The target is Tail assembly chaperone: MAKFKLSLAALPDFKLPVKFKLANDQDVEVIFTVKHKKTSELQELLQKEDLSTKELITAIASDWDLEEEFNEENVIEFADLFPASTVALTTAYMQALAGQRVKN

The starting antibody Fv, numbered sequentially along each chain: VH: QVQLVQSGAEVKKPGASVKVSCKASGYTFTDYLINWMRQAPGQGLEWMGWINPNSGDTTYADKFQGRVTFTLDTSISTAYMELSRLRSDDTAVYYCARTRLFDGIWLPGSDIWGQGTLVTVSS VL: DVVMTQSPLSLPVTLGQPASISCRSSQSLLEHGGDSQFHWYLQKPGQSPQLLIYLIFIRASGVPDRFSGSGSGTDFTLKISRVEAEDVGVYYCMQIFNWIYTFGQGTKLEIK

Backbone model:
């Protein structure tokens, strides 16, 4: 019986649903396309003394399902408009990397 | 060097009040919430609430609502916690700790704690 | 109200052996409800608490890699692969939910 063998090759990007609340208590969901980072790379990133929210989002994600284009200017605007979104993205991402969420 | 330095130990009688200070240095005071915790002898950590030095907004844990007040003197980067109508079961070490405000620089969790202030309430 | 339940509350360990501490939260991190974060703290004897692991599994600066965190939802685990004498102290899990902070009861780790 052949066992499944893990590869050390880079894994593909994946879709990550991210849920958070707006200031008016309304629930929303944004689906990000996120990069498959190694735990060591994520550890290094998060320990940067001057890490900005824009840097964090663009290091983790490459796209989103918003109508606006995923680029630096729009990421900055997104983080400014939705301050809860960065923690929500980071929490969902870390749980997905740990294999603790149901995802596909 | 980033640090939080608290005022010295206090001995109080039941019914009195105590005011503990927490002086910050080595960082921008208004970029971090100040949390207050306490730890009774031989017991675990208990959260009392926080104050936002930028806005002055506060949140108090339900258990302490009505007895605790957080204040600031931003000119000297200092936070204060006052607990009134003291009882013997308020005997504890009181801690302040900073937590990153949710802004453009991200670092979750309380990374720097004061050294603690022992408050003893006895008759 | 969030309740954090640690197990065990007392953990005697032989030097050089692994240790594992569990924490269960009554409030899932997977539920939609705003900012929800999970952290581990260590309070060494006679010291203030120190941040050990934040956001479930990221080691704080200066924390050796023998410490690791895992978990999701309501169930979280801190592991020490090989216990050293300097690891003695009380370990606390903590959750932030809607800006309310809740600590577990603490787990006292001692060398047998």
């Amino acid at each position: 019986m052949a066992k499944f063998k893990l590869s050390l090759a880079a894994l593909p990007d994946f879709k990550l649903p991210v849920k958070f609340k707006l200031a008016n208590d309304q629930d929303v969901e944004v689906i990000f396309t996120v990069k498959h980072k190694k735990t060591s790379e994520l550890q290094e990133l998060l320990q940067k003394e001057d890490l900005s929210t824009k840097e964090l989002i663009t290091a983790i994600a490459s796209d989103w399902d918003l109508e606006e284009e995923f680029n630096e200017e729009n990421v900055i605007e997104f983080a400014d408009l939705f301050p809860a979104s960065t923690v929500a993205l980071t929490t969902a991402y870390m749980q997905a990397l740990a294999g603790q969420r149901v995802k596909n | 060097q980033v640090q939080l330095v608290q005022s010295g130990a206090e001995v109080k009688k039941p019914g009195a009040s105590v005011k503990v200070s927490c002086k910050a240095s080595g960082y921008t005071f208004t970029d971090y919430l100040i949390n207050w915790m306490r730890q009774a002898p031989g017991q675990g950590l208990e959260w009392m609430g926080w104050i936002n030095p930028n806005s002055g907004d506060t949140t108090y844990a339900d258990k302490f609502q009505g007895r605790v007040t957080f204040t600031l003197d931003t000119s000297i980067s200092t936070a204060y916690m006052e607990l009134s109508r003291l009882r013997s079961d308020d005997t504890a070490v009181y801690y302040c700790a900073r937590t990153r405000l949710f802004d453009g620089i991200w670092l979750p969790g309380s990374d720097i704690w004061g050294q603690g202030t022992l408050v003893t309430v006895s008759s | 109200d969030v309740v954090m339940t640690q197990s065990p509350l007392s953990l005697p360990v032989t030097l050089g052996q692994p240790a594992s501490i569990s924490c269960r939260s009554s409030q899932s991190l997977l539920e939609h409800g705003g900012d929800s974060q999970f952290h581990w703290y260590l309070q060494k004897p006679g010291q203030s608490p120190q941040l050990l692991i934040y956001l479930i599994f990221i080691r704080a600066s200066g924390v050796p890699d023998r410490f690791s965190g895992s978990g999701s939802g309501t169930d979280f685990t801190l592991k020490i692969s090989r216990v050293e004498a300097e690891d003695v102290g009380v370990y606390y899990c903590m959750q932030i939910f809607n800006w309310i902070y809740t600590f577990g009861q603490g787990t006292k780790l001692e060398i047998k």

All structures and outcomes here are computational predictions, assessed at the interface rather than measured.

## Variant 1

H:F102->S with L:D35->F is predicted to destabilize the complex. (H: and L: mark the heavy and light chains; unprefixed residues are the target's.) In the starting design, H:F102 in CDR-H3 rests against T86, and L:D35 in CDR-L1 against V87. The variant cannot be placed reliably on the target, so its contacts are unknown. The start remains the incumbent, the best design so far.

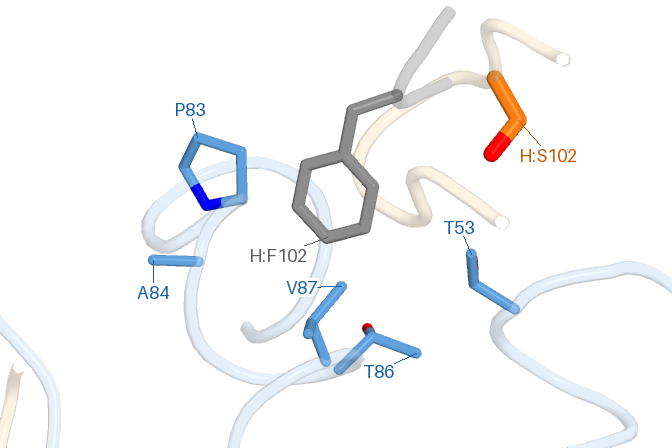
H:F102->S overlaid on the earlier pose near T53, P83, A84, T86 and V87, with the old side chain gray, the new orange and target residues blue. Throughout, dashed lines are the polar contacts of just the one model drawn; the text goes by what most predictions agree on, which may be fewer bonds.

## Variant 2

H:F102->N with L:R59->T gives a worse predicted binder. The ring against T86 is removed, along with a CDR-L2 arginine whose backbone hydrogen-bonds to Q43 and Q47. No dependable pose emerges, and neither substitution can be blamed alone.

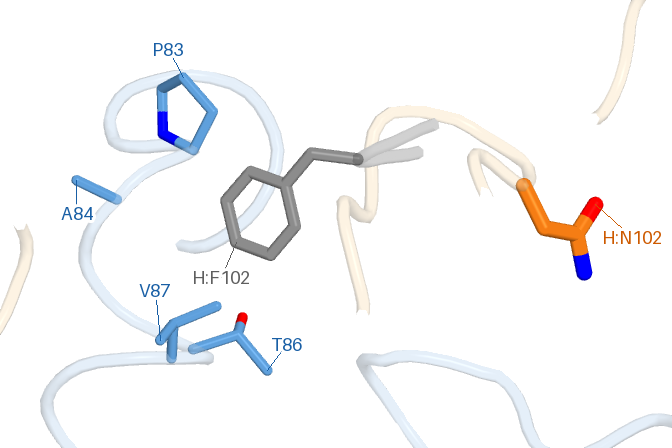
H:F102->N overlaid on the earlier pose near P83, A84, T86 and V87.

## Variant 3

With H:D103->S and L:D35->L, the antibody is expected to associate less readily than the incumbent. Two acidic side chains go, one in CDR-H3 grazing T53 and one against V87. The variant's placement is too uncertain to explain the decline.

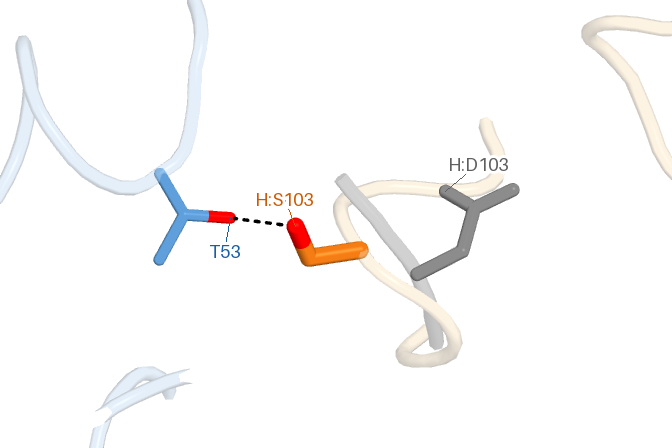
H:D103->S beside T53.

## Variant 4

L:D35->P leaves predicted affinity about level with the incumbent's. Proline removes a charge next to V87 and restricts the backbone, but its contacts cannot be assigned with confidence. The substitution is not kept.

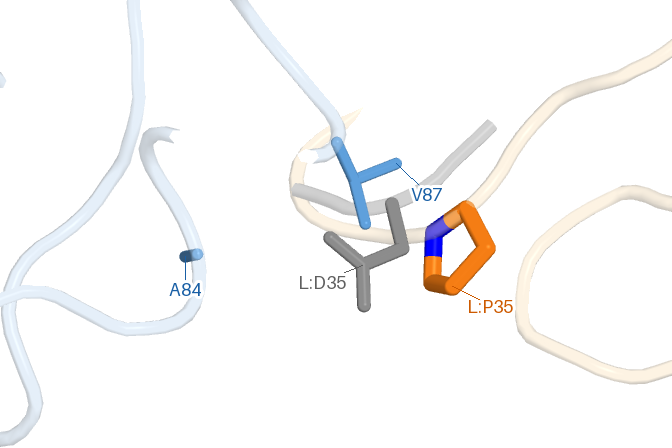
L:D35->P beside A84 and V87.

## Variant 5

The predicted effect of L:H32->K on binding is negative. This CDR-L1 histidine lies against K19, so a lysine might bring two positive charges together. Without a reliable pose, that remains a guess.

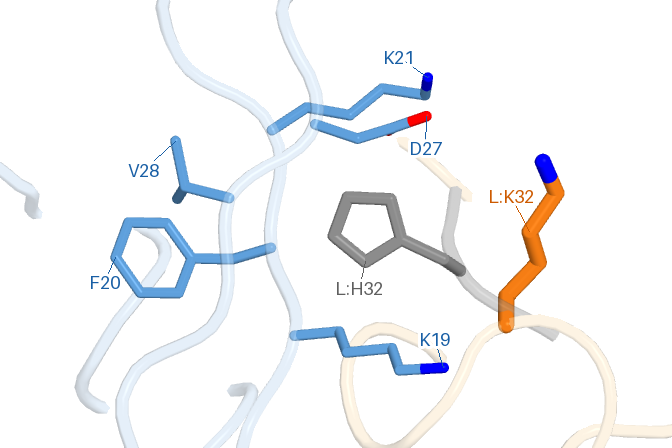
L:H32->K near K19, F20, K21, D27 and V28.

## Variant 6

H:F102->L with L:F57->L is predicted to stabilize the complex greatly. H:L102 meets L51, where the phenylalanine met T86. In CDR-L2, L:L57 keeps T39, M94 and A98 and trades L42 for L97. Nearby, L:L29 gains T91 and L:I56 gains M94.

The smaller leucines may let both loops settle more closely while staying hydrophobic, though their contributions cannot be separated. This variant becomes the incumbent.

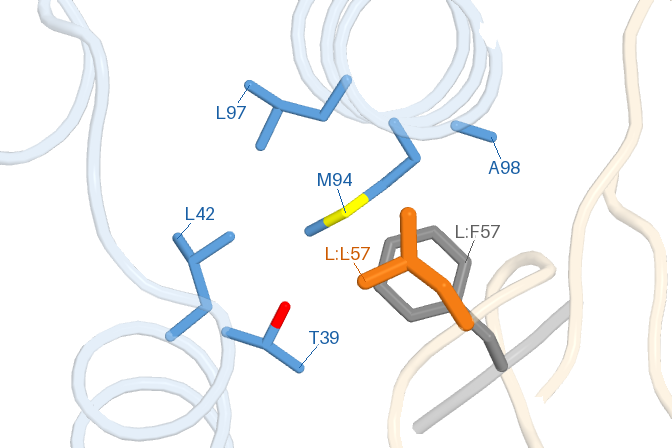
L:F57->L among T39, L42, M94, L97 and A98.

## Variant 7

H:P108->F makes a far better predicted binder. The CDR-H3 proline has no lasting target contact, whereas phenylalanine reaches L46 on a target helix, and neighbouring H:L107 picks up V87. The added hydrophobic burial seems to outweigh a lost hydrogen bond from H:R100 to the E49 backbone. The substitution is carried forward.

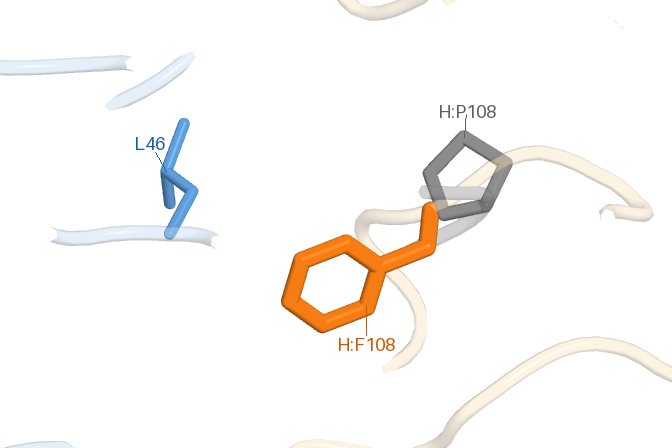
H:P108->F beside L46.

## Variant 8

The L:I58->F variant is modelled to associate less readily than the incumbent. This CDR-L2 isoleucine sits among L42, Q43, L46 and M94. Phenylalanine keeps them and adds T39, but L:L55 and L:I56 both lose M94. The larger ring probably gains its reach at its neighbours' expense.

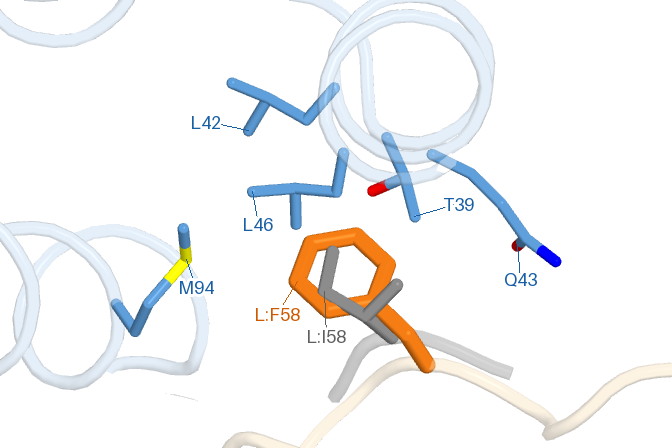
L:I58->F among T39, L42, Q43, L46 and M94.

## Variant 9

H:L102->H with H:D103->G brings a steep decline in predicted affinity. In the incumbent, H:L102 lies against L51, S52 and L56, while H:D103 contacts S52 and hydrogen-bonds to both the backbone and side chain of T53. Histidine retains only L51, adding a hydrogen bond to its backbone, and glycine merely brushes T53. L:L55 also loses T90. The new bond apparently cannot repay these losses.

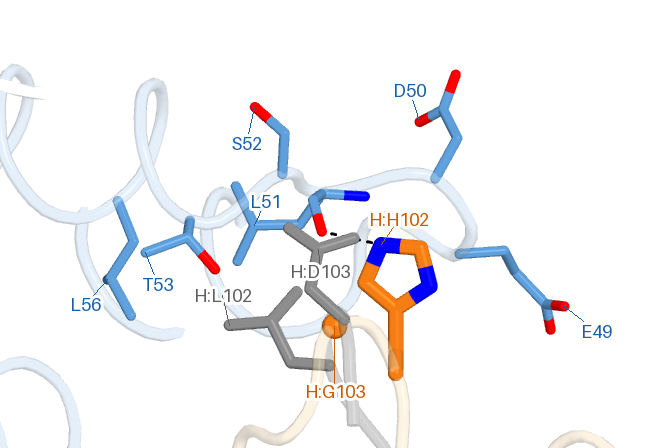
H:L102->H and H:D103->G near E49, D50, L51, S52, T53 and L56.

## Variant 10

The computed effect of L:Y54->W on binding is strongly negative. Either aromatic at this framework position contacts L46, but with tryptophan, H:F108 loses L46 and L:L55 loses T90. The bulkier ring may crowd a patch that both chains share. H:R100 regains its bond to the E49 backbone, evidently without compensating.

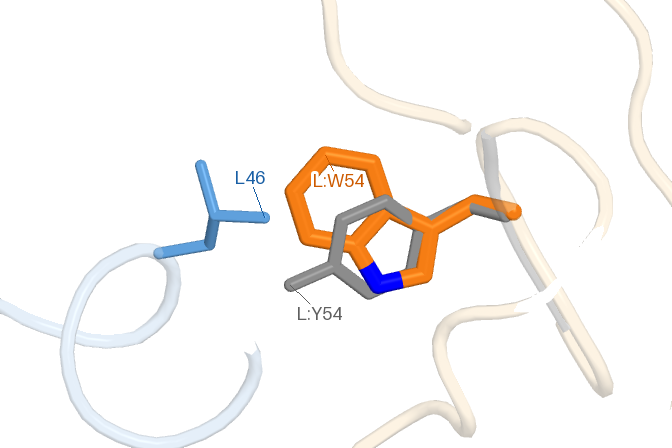
L:Y54->W beside L46.

## Variant 11

H:L102->Y is predicted to destabilize the complex severely. Tyrosine keeps L51 and L56 but gives up S52, and L:L55 parts from T90. Because this substitution stands alone, it suggests that the site suits a compact aliphatic side chain better than a long ring with a polar tip.

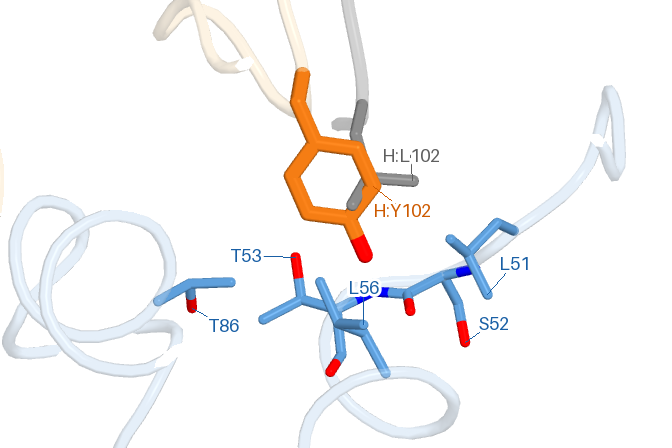
H:L102->Y near L51, S52, T53, L56 and T86.

## Variant 12

L:D35->I with L:L57->F yields a far worse predicted binder. Isoleucine contacts A84 and V87, where aspartate only grazes V87. The restored phenylalanine adds L42 to leucine's partners, and H:I105 gains V87. These gains do not explain the result. A preference for L:L57 would agree with variant 6, but neither variant isolates it.

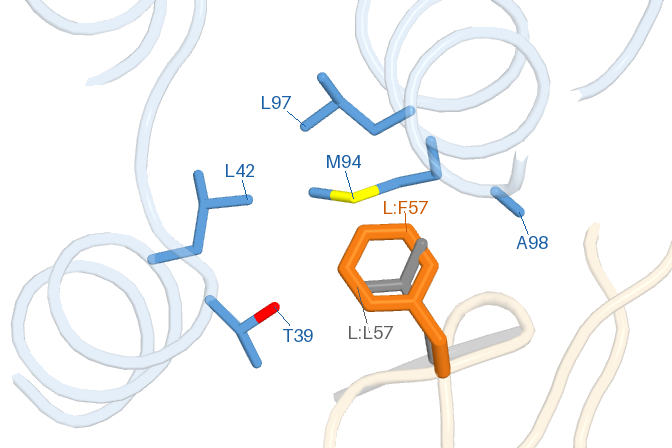
L:L57->F among T39, L42, M94, L97 and A98.

## Variant 13

With L:W99->F, the antibody is expected to associate about as readily as the incumbent. Neither ring at this CDR-L3 position stays in touch with the target. A hydrogen bond appears between L:H32 and D27 without clear benefit, and the incumbent stands.

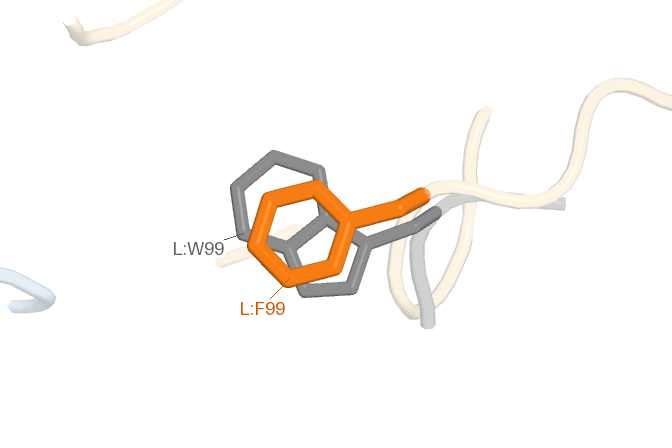
L:W99->F, with no target residue close enough to draw.

## Variant 14

L:S61->R brings no real departure from the incumbent's predicted affinity. Serine and arginine alike only skim Q47, so this CDR-L2 position is probably too peripheral for the added length and charge to matter. Serine stays.

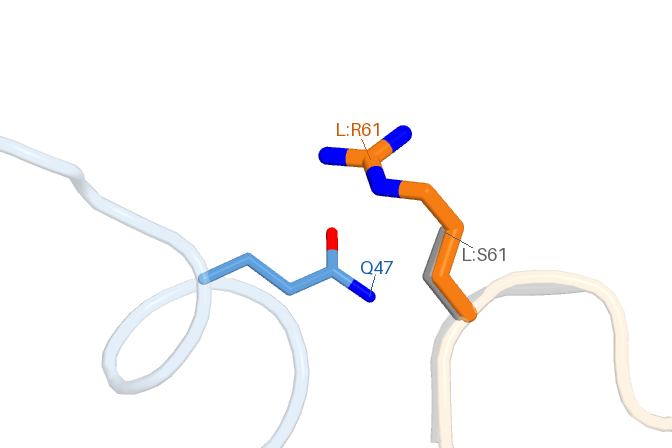
L:S61->R beside Q47.

## Variant 15

The modelled effect of H:L107->Q on binding is sharply negative. The CDR-H3 leucine covers V87 and T90, a helical turn apart, whereas glutamine finds no stable partner. H:W106 takes up both contacts, and L:L55 loses T90. The likely lesson is that a polar amide suits this surface poorly, even when a neighbour fills in.

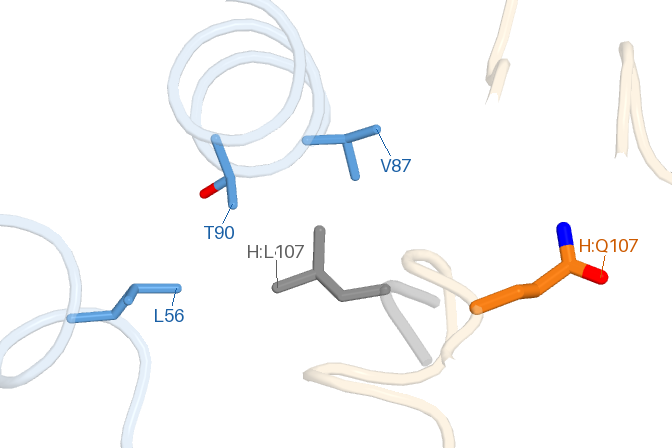
H:L107->Q near L56, V87 and T90.

## Variant 16

L:D35->P with L:Q37->V is predicted to stabilize the complex. Both original CDR-L1 residues only graze V87. Proline now sits against V87 and A88, while valine lightly touches V87 and T91. H:W106 gains V87, and L:L30 gains T91 and A92.

A less polar, stiffer loop may fit this helix better. Proline alone makes little difference in variant 4, so the gain may depend on valine, the pairing or the intervening substitutions. Both are carried forward.

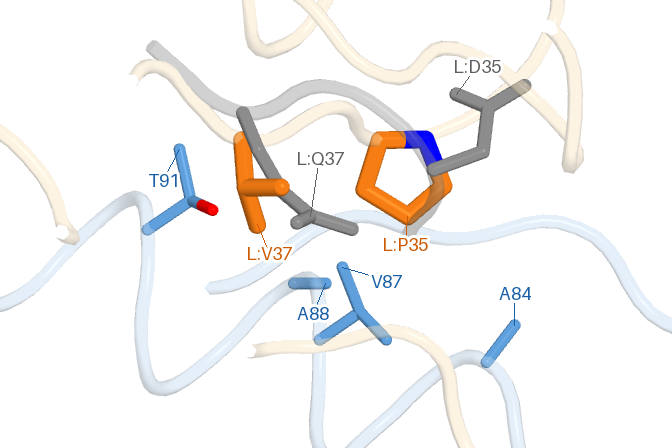
L:D35->P and L:Q37->V near A84, V87, A88 and T91.

## Variant 17

L:L30->Q with L:L55->Y produces a much poorer predicted binder. Glutamine abandons T91 and A92 and scarcely reaches K19 and Q95. In CDR-L2, tyrosine keeps T90 and M94 but exchanges L46 for T91. Packing is also lost between H:D103 and T53, and between H:L107 and T90. Either substitution, or both, could be disturbing the hydrophobic fit.

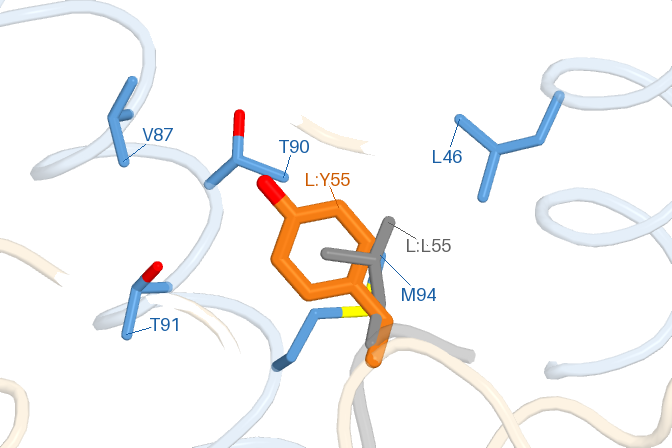
L:L55->Y among L46, V87, T90, T91 and M94.

## What the target wants

The best design is variant 16, which carries H:F102->L, H:P108->F, L:D35->P, L:Q37->V and L:F57->L. Its interface is modelled with confidence, and it is predicted to bind far better than the start.

Its sequence: VH: QVQLVQSGAEVKKPGASVKVSCKASGYTFTDYLINWMRQAPGQGLEWMGWINPNSGDTTYADKFQGRVTFTLDTSISTAYMELSRLRSDDTAVYYCARTRLLDGIWLFGSDIWGQGTLVTVSS VL: DVVMTQSPLSLPVTLGQPASISCRSSQSLLEHGGPSVFHWYLQKPGQSPQLLIYLILIRASGVPDRFSGSGSGTDFTLKISRVEAEDVGVYYCMQIFNWIYTFGQGTKLEIK

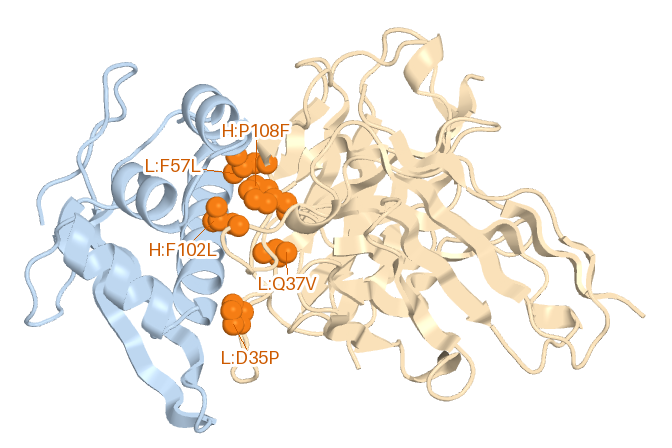
The final complex, with the target pale blue, the binder pale orange and side chains that differ from the start as orange spheres.

The predictions favor closely fitted hydrophobic side chains across the target's helices. Around L46, they favor phenylalanine at H:108, tyrosine at L:54 and isoleucine at L:58. Leucine suits H:107, against V87 and T90, and H:102, against L51 and L56. Single substitutions support each of these choices.

Other preferences rest on paired substitutions and are less certain: leucines at L:55 and L:57 near M94, leucine at L:30 against T91 and A92, and L:P35 with L:V37 near V87. The same caution applies to aspartate at H:103, which hydrogen-bonds to T53. Further hydrogen bonds in the final model join H:R100 to the backbones of L46 and K48, and the backbones of L:S36, L:R59 and L:G73 to T91, Q43 and Q95, respectively.

The predictions argue against larger rings at H:102, L:54 and L:58, and against a polar replacement at H:107, while the substitutions tried at L:61 and L:99 offer little. Added bulk is favored where it creates a missing contact, as at H:108, but in an already filled site it tends to cost neighbouring residues their own contacts.